# Substitutions in a minibinder against a Haladaptatus transcription factor

The target was a transcription factor from Haladaptatus.

Target sequence (possibly a single domain): MSETGIDEEFAEEIATTCRTGIGDTLRSVIHFTQDGFDLLYLRSDLHGGDRELAKERKSVFVENERLGFDTHETYRRLADEGFEPAIGEYELTIRAFSDGFVSRVIVGDHGVLLTSDSLHIADFEDVAVSLRTMLTHRFGSE

Starting minibinder sequence: SSYYNELVMHIRAGKNVYKVTVIRNKDSDDPDDLEISIEPYDPSKEIDEDDLDEVEERAREIARRGYARR

The predicted pose of the binder on its target:
Amino acid sequence: MSETGIDEEFAEEIATTCRTGIGDTLRSVIHFTQDGFDLLYLRSDLHGGDRELAKERKSVFVENERLGFDTHETYRRLADEGFEPAIGEYELTIRAFSDGFVSRVIVGDHGVLLTSDSLHIADFEDVAVSLRTMLTHRFGSE
Amino acid sequence: SSYYNELVMHIRAGKNVYKVTVIRNKDSDDPDDLEISIEPYDPSKEIDEDDLDEVEERAREIARRGYARR
Repeated sequence: MSETGIDEEFAEEIATTCRTGIGDTLRSVIHFTQDGFDLLYLRSDLHGGDRELAKERKSVFVENERLGFDTHETYRRLADEGFEPAIGEYELTIRAFSDGFVSRVIVGDHGVLLTSDSLHIADFEDVAVSLRTMLTHRFGSE
Repeated sequence: SSYYNELVMHIRAGKNVYKVTVIRNKDSDDPDDLEISIEPYDPSKEIDEDDLDEVEERAREIARRGYARR
């Protein structure tokens, strides 16, 4: 069933972390890798609760966010080699649209993408710390 | 270690739409200490220099609202 091989218990932990930290404005949560993605949460008022339709429509967002797997590694490499001043380690990305937000974190080969009606960045910063810890612990160093 | 956040938005100024990326290093205490990158949304178009001050001002305003707690 899972495209990413994510364990059901871990998927629920991610979804719960996002729901608790973001609240009722959270629309959906996705775990993604270069090769697949899984819809972990969908707010019941969206797409009539049709998870298959929602997943199908989210593929475009996931494809766009997969670019982050390469981009953030490139910045790290350039800083390590002395070509650019260090700006720190990657933490999170938020994309603001007129009627919503697409937000994500990436740790190693794993990403978590959220969609929401509104977003307080400080709240997502707290969620990102938790997600980063969870992903690192489950999937290894980074 | 220090961390950075990436905020991406689209801003209309004049006849053009711009993709704006705002980088904030979390260790900075200065809310205006942001790196702002502006590019045309349509990659075939050139930046209209007359738009840049408005685009930057709006980007900083959006970032301030997004980083503020309720």

All structures and binding effects described here were predicted computationally, and none was measured.

## The binder's first strand and C-terminal end

In round 1, G66E in the binder's helix was predicted to impair binding. The glycine had only grazed target I121 and A122, and the variant could not be placed reliably. A carboxylate was probably ill suited to this nonpolar surface. The starting design remained the baseline.

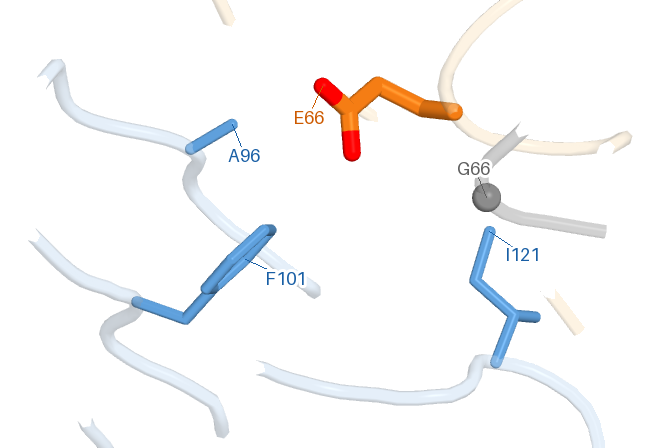
G66E near target A96, F101 and I121, with the old residue in gray, the new one in orange and target residues in blue. The close-ups each come from a single predicted structure, whose polar contacts are dashed; the description keeps to bonds found in a majority of the models.

Round 2 combined S1A, at the binder's N terminus, with Y4S in its first strand, and predicted affinity was lower. S1 had brushed target E89. Y4 had packed against target I87, G88, E89 and Y90, hydrogen-bonded to H72, and formed backbone hydrogen bonds with E89 and E91. The variant's position was uncertain; losing the aromatic ring was the likelier cause, although neither substitution was tested alone.

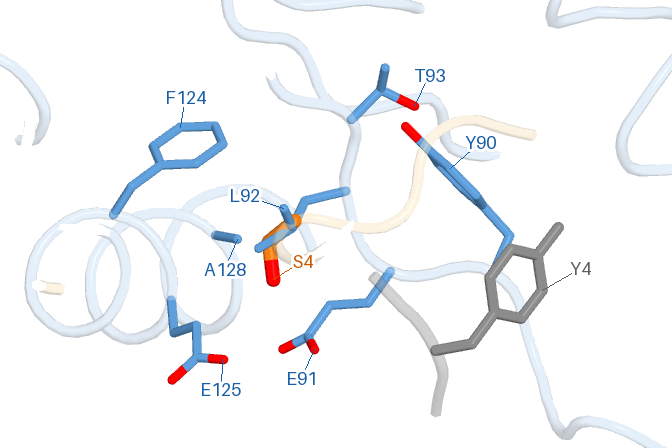
Y4S, superimposed on the baseline pose, with target Y90, E91, L92, T93, F124, E125 and A128.

With the helix substitution Y67N in round 3, the modelled interaction got weaker. The tyrosine had rested against target I121, and no dependable arrangement emerged for the variant. A short, polar amide presumably could not replace a ring on that hydrophobic side chain.

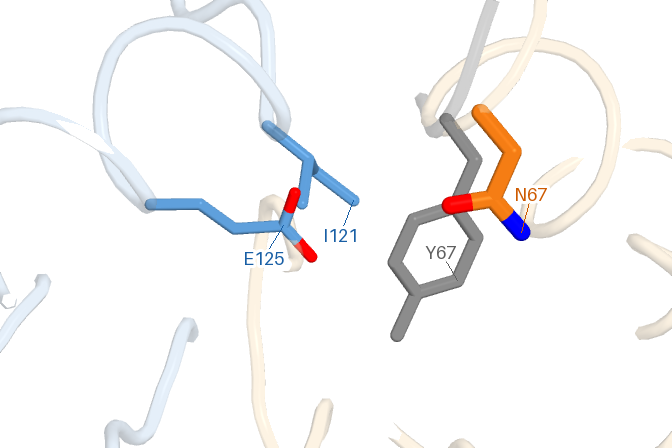
Y67N, overlaid on the baseline pose, with target I121 and E125.

Round 4 tested Y4L, for which predicted binding was weaker. The new contacts could not be assigned with confidence. Leucine is hydrophobic, but lacks both the flat ring that had lain along the target's I87–Y90 loop and a hydroxyl to offer H72, and either loss may have mattered.

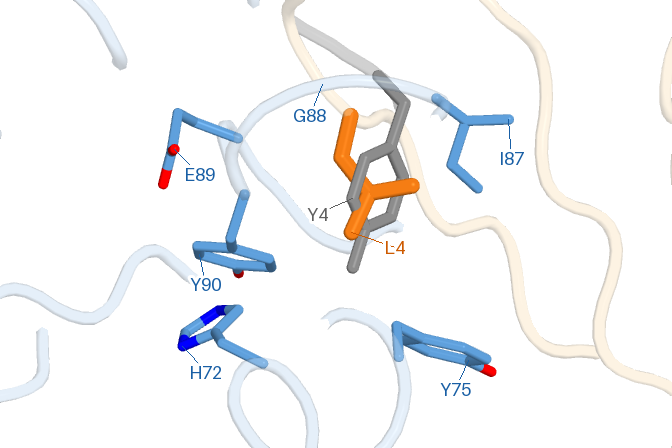
Y4L with target H72, Y75 and the I87–Y90 loop.

R69Y, in the binder's C-terminal tail, lowered predicted affinity in round 5. The arginine had made only marginal contact with target D123, and the variant had no well-defined placement. The contacts explained little, though a positive charge may have been useful near this acidic residue.

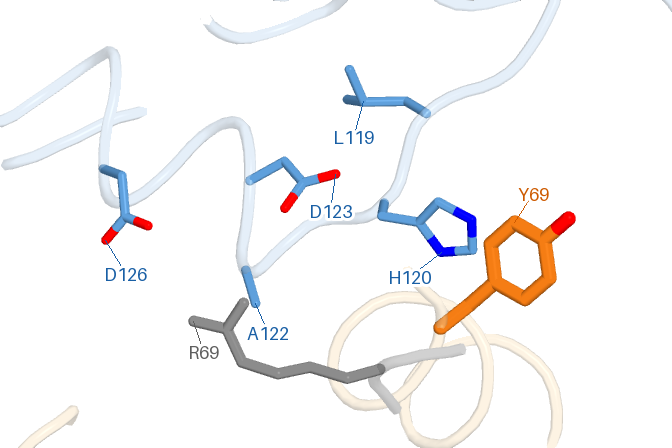
R69Y, superimposed on the baseline pose, with target L119, H120, A122, D123 and D126.

In round 6, Y4M weakened the modelled interaction. No trustworthy complex was obtained. Together with the serine and leucine variants, this suggested that the target loop preferred tyrosine's shape or hydroxyl to a small polar or nonaromatic hydrophobic side chain. The baseline was still the starting design.

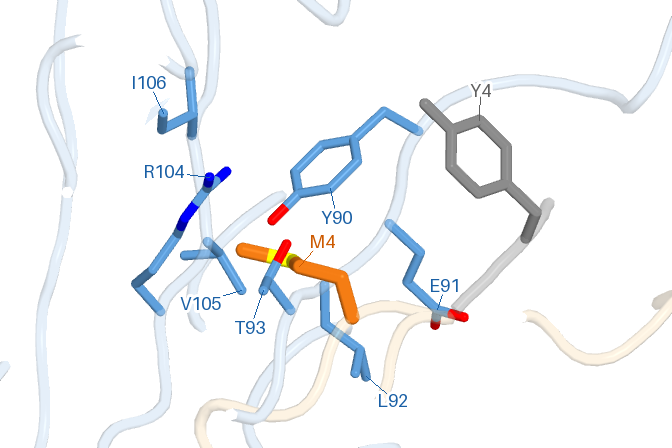
Y4M, overlaid on the baseline pose, with target Y90–T93 and R104–I106.

## The binder's helix and sheet opposite target I94–F101

Round 7 introduced G66F, which was predicted to improve binding. Where glycine had scarcely reached the target, phenylalanine packed against I94, F101 and I121. Given the glutamate result, the benefit probably came from filling this space with nonpolar bulk. Elsewhere, binder K26 gained a salt bridge to target E125, while binder N5 lost its hydrogen bond to that residue and binder Y3 lost contact with target R132. G66F entered the baseline.

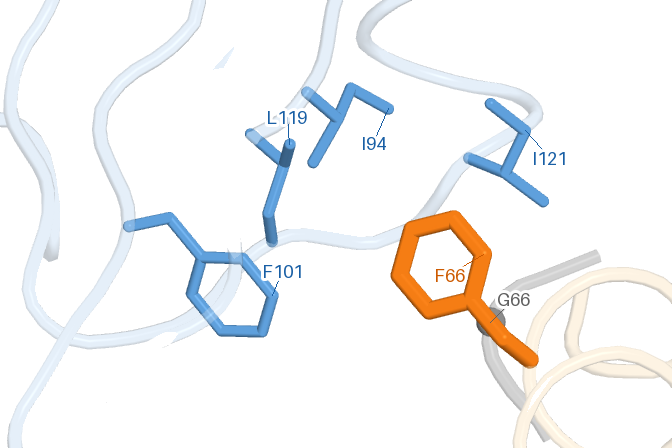
G66F with target I94, F101, L119 and I121.

Round 8 made three substitutions in the first strand, N5Y, M9L and H10Y, and predicted binding was much weaker. Beforehand, binder N5 had lain against target L92, M9 had skimmed target A96, and H10 had packed against target F97. Without a reliable model of the new complex, the loss could not be traced to any one change. The set was not kept.

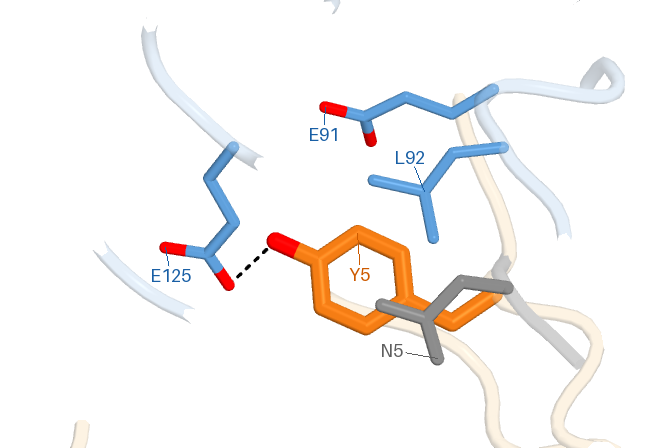
N5Y with target E91, L92 and E125.

In round 9, K19E in the second strand and Y67F in the helix together gave higher predicted affinity and were carried forward. K19 had been close to the like-charged target R95, so glutamate may have relieved repulsion, although it made no persistent contact itself. F67 preserved the packing against target I121, suggesting that the hydroxyl was dispensable. Binder Y3 regained contact with target R132, and binder N5 its hydrogen bond to target E125. The two substitutions' contributions were not separated.

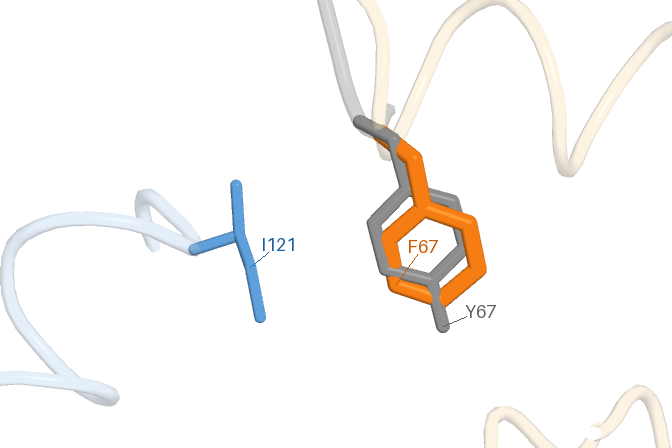
Y67F beside target I121.

The modelled interaction got stronger with I62Y in round 10. Isoleucine at this helix position had made no lasting contact with the target, whereas tyrosine reached A96. The larger side chain plausibly extended the surface covered by binder F66, one turn away. Binder Y3 again lost contact with target R132, and this variant became the baseline.

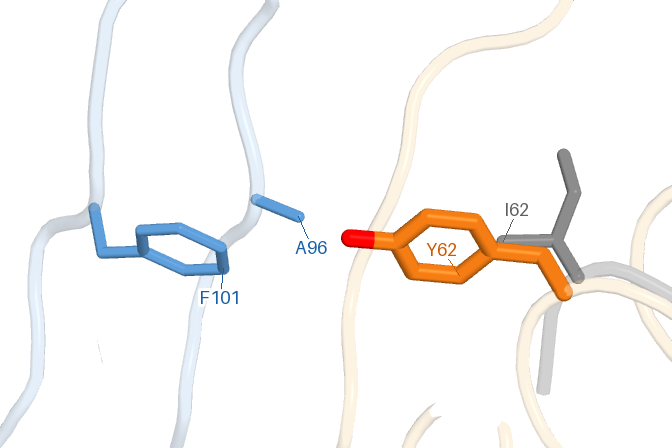
I62Y with target A96 and F101.

Round 11 tested H10Y alone and left predicted affinity about the same. In this baseline, histidine only lightly touched target A96 and F97, while tyrosine packed against F97. The closer aromatic contact brought no evident advantage and was not adopted.

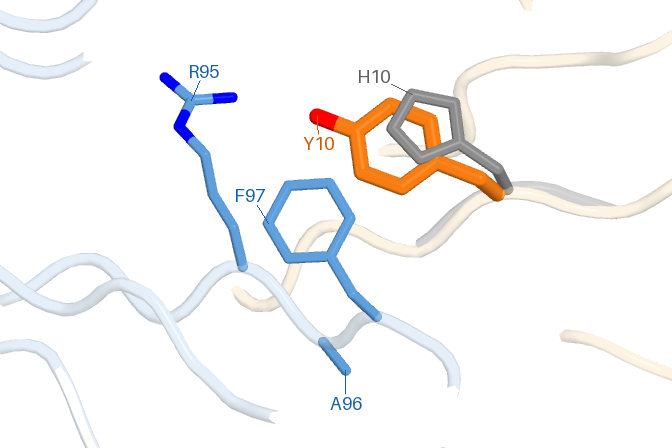
H10Y with target R95, A96 and F97.

Round 12 combined L7A, E35N and F66R, which were predicted to impair binding severely. L7, in the first strand, had packed against target I94, and F66 against target I94, F101 and I121. E35, in the third strand, had only grazed target Y75 and I87. The variant could not be positioned with confidence and was discarded. Shortening leucine and bringing a charge into the hydrophobic patch were both plausible causes, but neither was isolated.

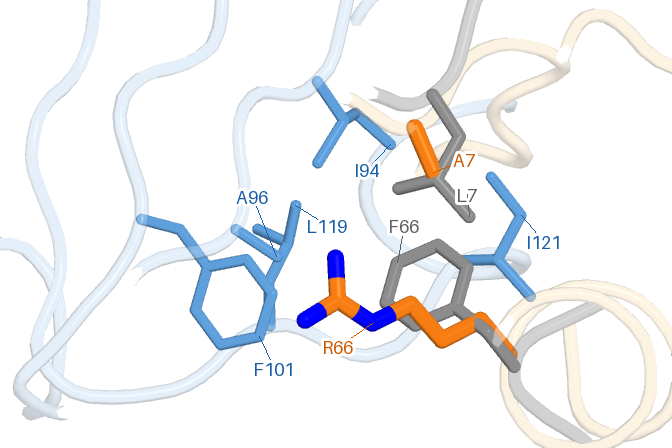
F66R and L7A, superimposed on the baseline pose, with target I94, A96, F101, L119 and I121.

## The paired strands and their flanks

S2N, near the binder's N terminus, left predicted binding essentially unchanged in round 13. Asparagine kept the backbone hydrogen bond to target E89 and added packing against G88. Binder Y4 also recovered its hydrogen bond to target H72, which had lapsed since the start. These additions apparently counted for little, and the baseline stood.

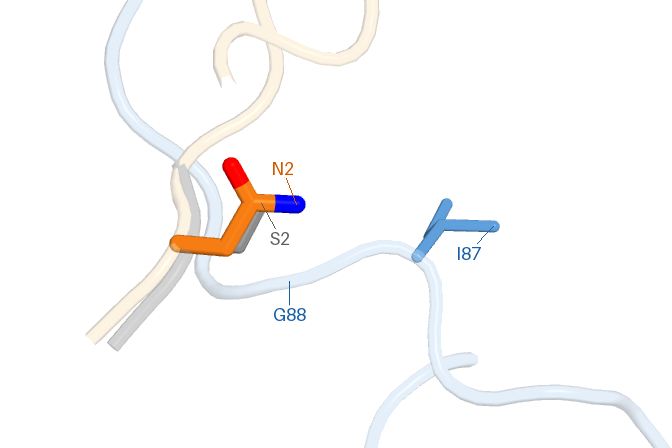
S2N with target I87 and G88.

In round 14, N5Y, E35L and D50S were made together, and predicted binding was stronger. Y5 retained asparagine's contact with target L92 and hydrogen bond to E125, while adding packing against E91 and E125. L35 only brushed target I87, losing glutamate's slight contact with Y75, and helix position 50 had no stable target contact before or after. Binder E6 gained a salt bridge to target R104, and binder R70 replaced binder R24 as a salt-bridge partner of target E125.

All three substitutions joined the baseline. Y5 showed the clearest local change but could not be credited alone. Its presence here did indicate that tyrosine at this position need not cause the loss seen in round 8.

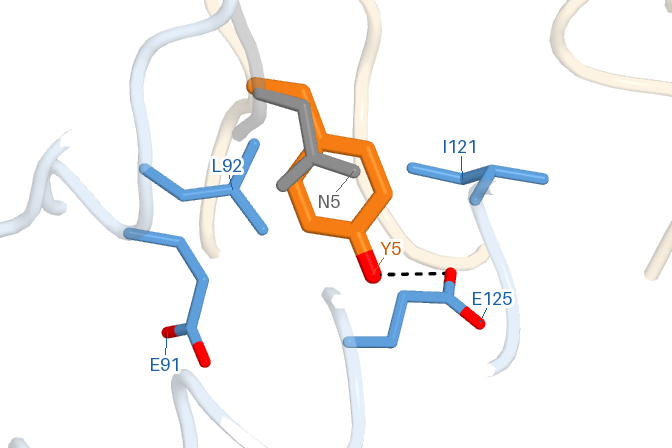
N5Y with target E91, L92, I121 and E125.

Predicted affinity was lower after E6L in round 15. This first-strand glutamate had packed against and hydrogen-bonded to target T93, besides forming the salt bridge with R104. Leucine kept the backbone hydrogen bonds to target L92 and I94 and packed against Y75, Y90 and T93. Binder S2 also gained contact with target I87, and binder Y4 with target R76. The extra contacts seemingly did not repay the lost polar interactions, so E6 was retained.

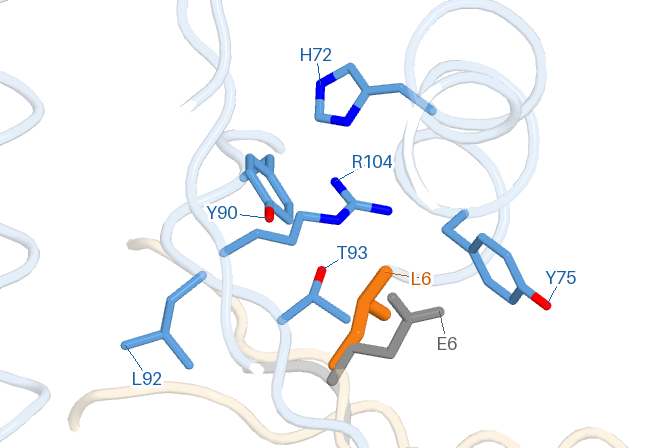
E6L with target H72, Y75, Y90, L92, T93 and R104.

Round 16 paired S2N with H10Y, and the modelled interaction was about as strong as before. N2 again added packing against target G88. Y10 kept histidine's contact with target F97 and added a hydrogen bond to R95, while binder Y5 reached target I121. Two individually neutral substitutions thus stayed neutral together, and neither was kept.

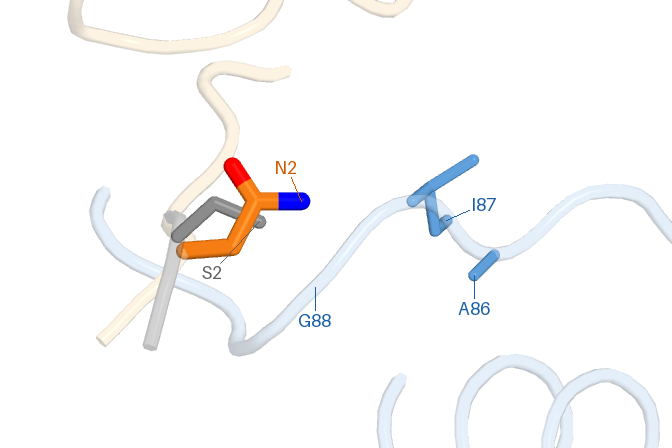
S2N with target A86, I87 and G88.

In round 17, H10Y and the loop substitution K15D had no appreciable effect on predicted affinity. Y10 again packed against target F97 and hydrogen-bonded to R95, and binder E19 formed a salt bridge with that arginine. Neither residue at binder position 15 engaged the target consistently. The contacts did not explain the lack of benefit, and the baseline was unchanged.

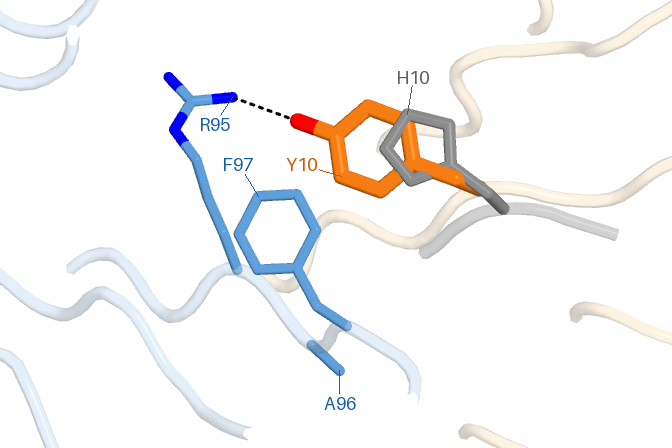
H10Y beside target R95, A96 and F97.

## The complete interface

The best design came from round 14 and carried N5Y, K19E, E35L, D50S, I62Y, G66F and Y67F. Its predicted binding was far stronger than that of the starting design, and its interface was modelled with confidence.

Final minibinder sequence: SSYYYELVMHIRAGKNVYEVTVIRNKDSDDPDDLLISIEPYDPSKEIDESDLDEVEERAREYARRFFARR

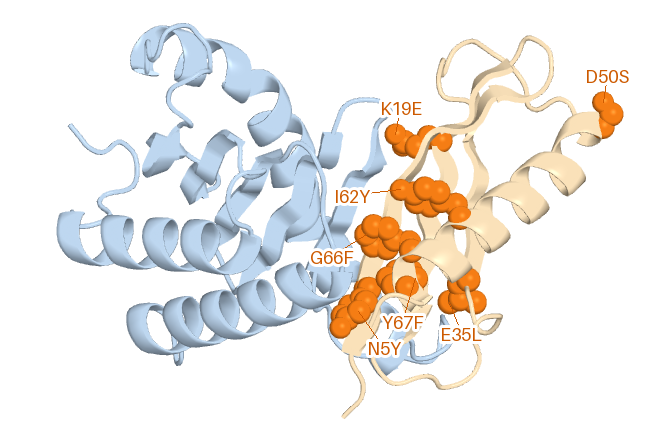
The final complex, with the target in pale blue, the binder in pale orange and side chains that differ from the start as orange spheres.

The predictions favored a binder whose residues 2, 4, 6 and 8 paired through the backbone with the target's E89–A96 segment. On this strand, they preferred tyrosine at position 4, against target Y75 and the I87–Y90 loop, and glutamate at position 6, facing target T93 and R104. Binder Y5 covered target E91, L92 and E125, and binder L7 met target I94, although both positions were varied only in combinations. Binder K26 and R70 supplied positive charges opposite target E91 and E125 but were never substituted.

On the binder's helix, the predictions favored aromatic side chains over the target's hydrophobic patch: Y62 on A96, F66 on I94, F101 and I121, and a ring at position 67 on I121. They argued against charge at binder position 66, a small polar residue at 67, nonaromatic replacements for Y4, and exchanging E6 for leucine or R69 for tyrosine. Additional contacts at the ends of the strand, from positions 2 and 10, offered no predicted gain.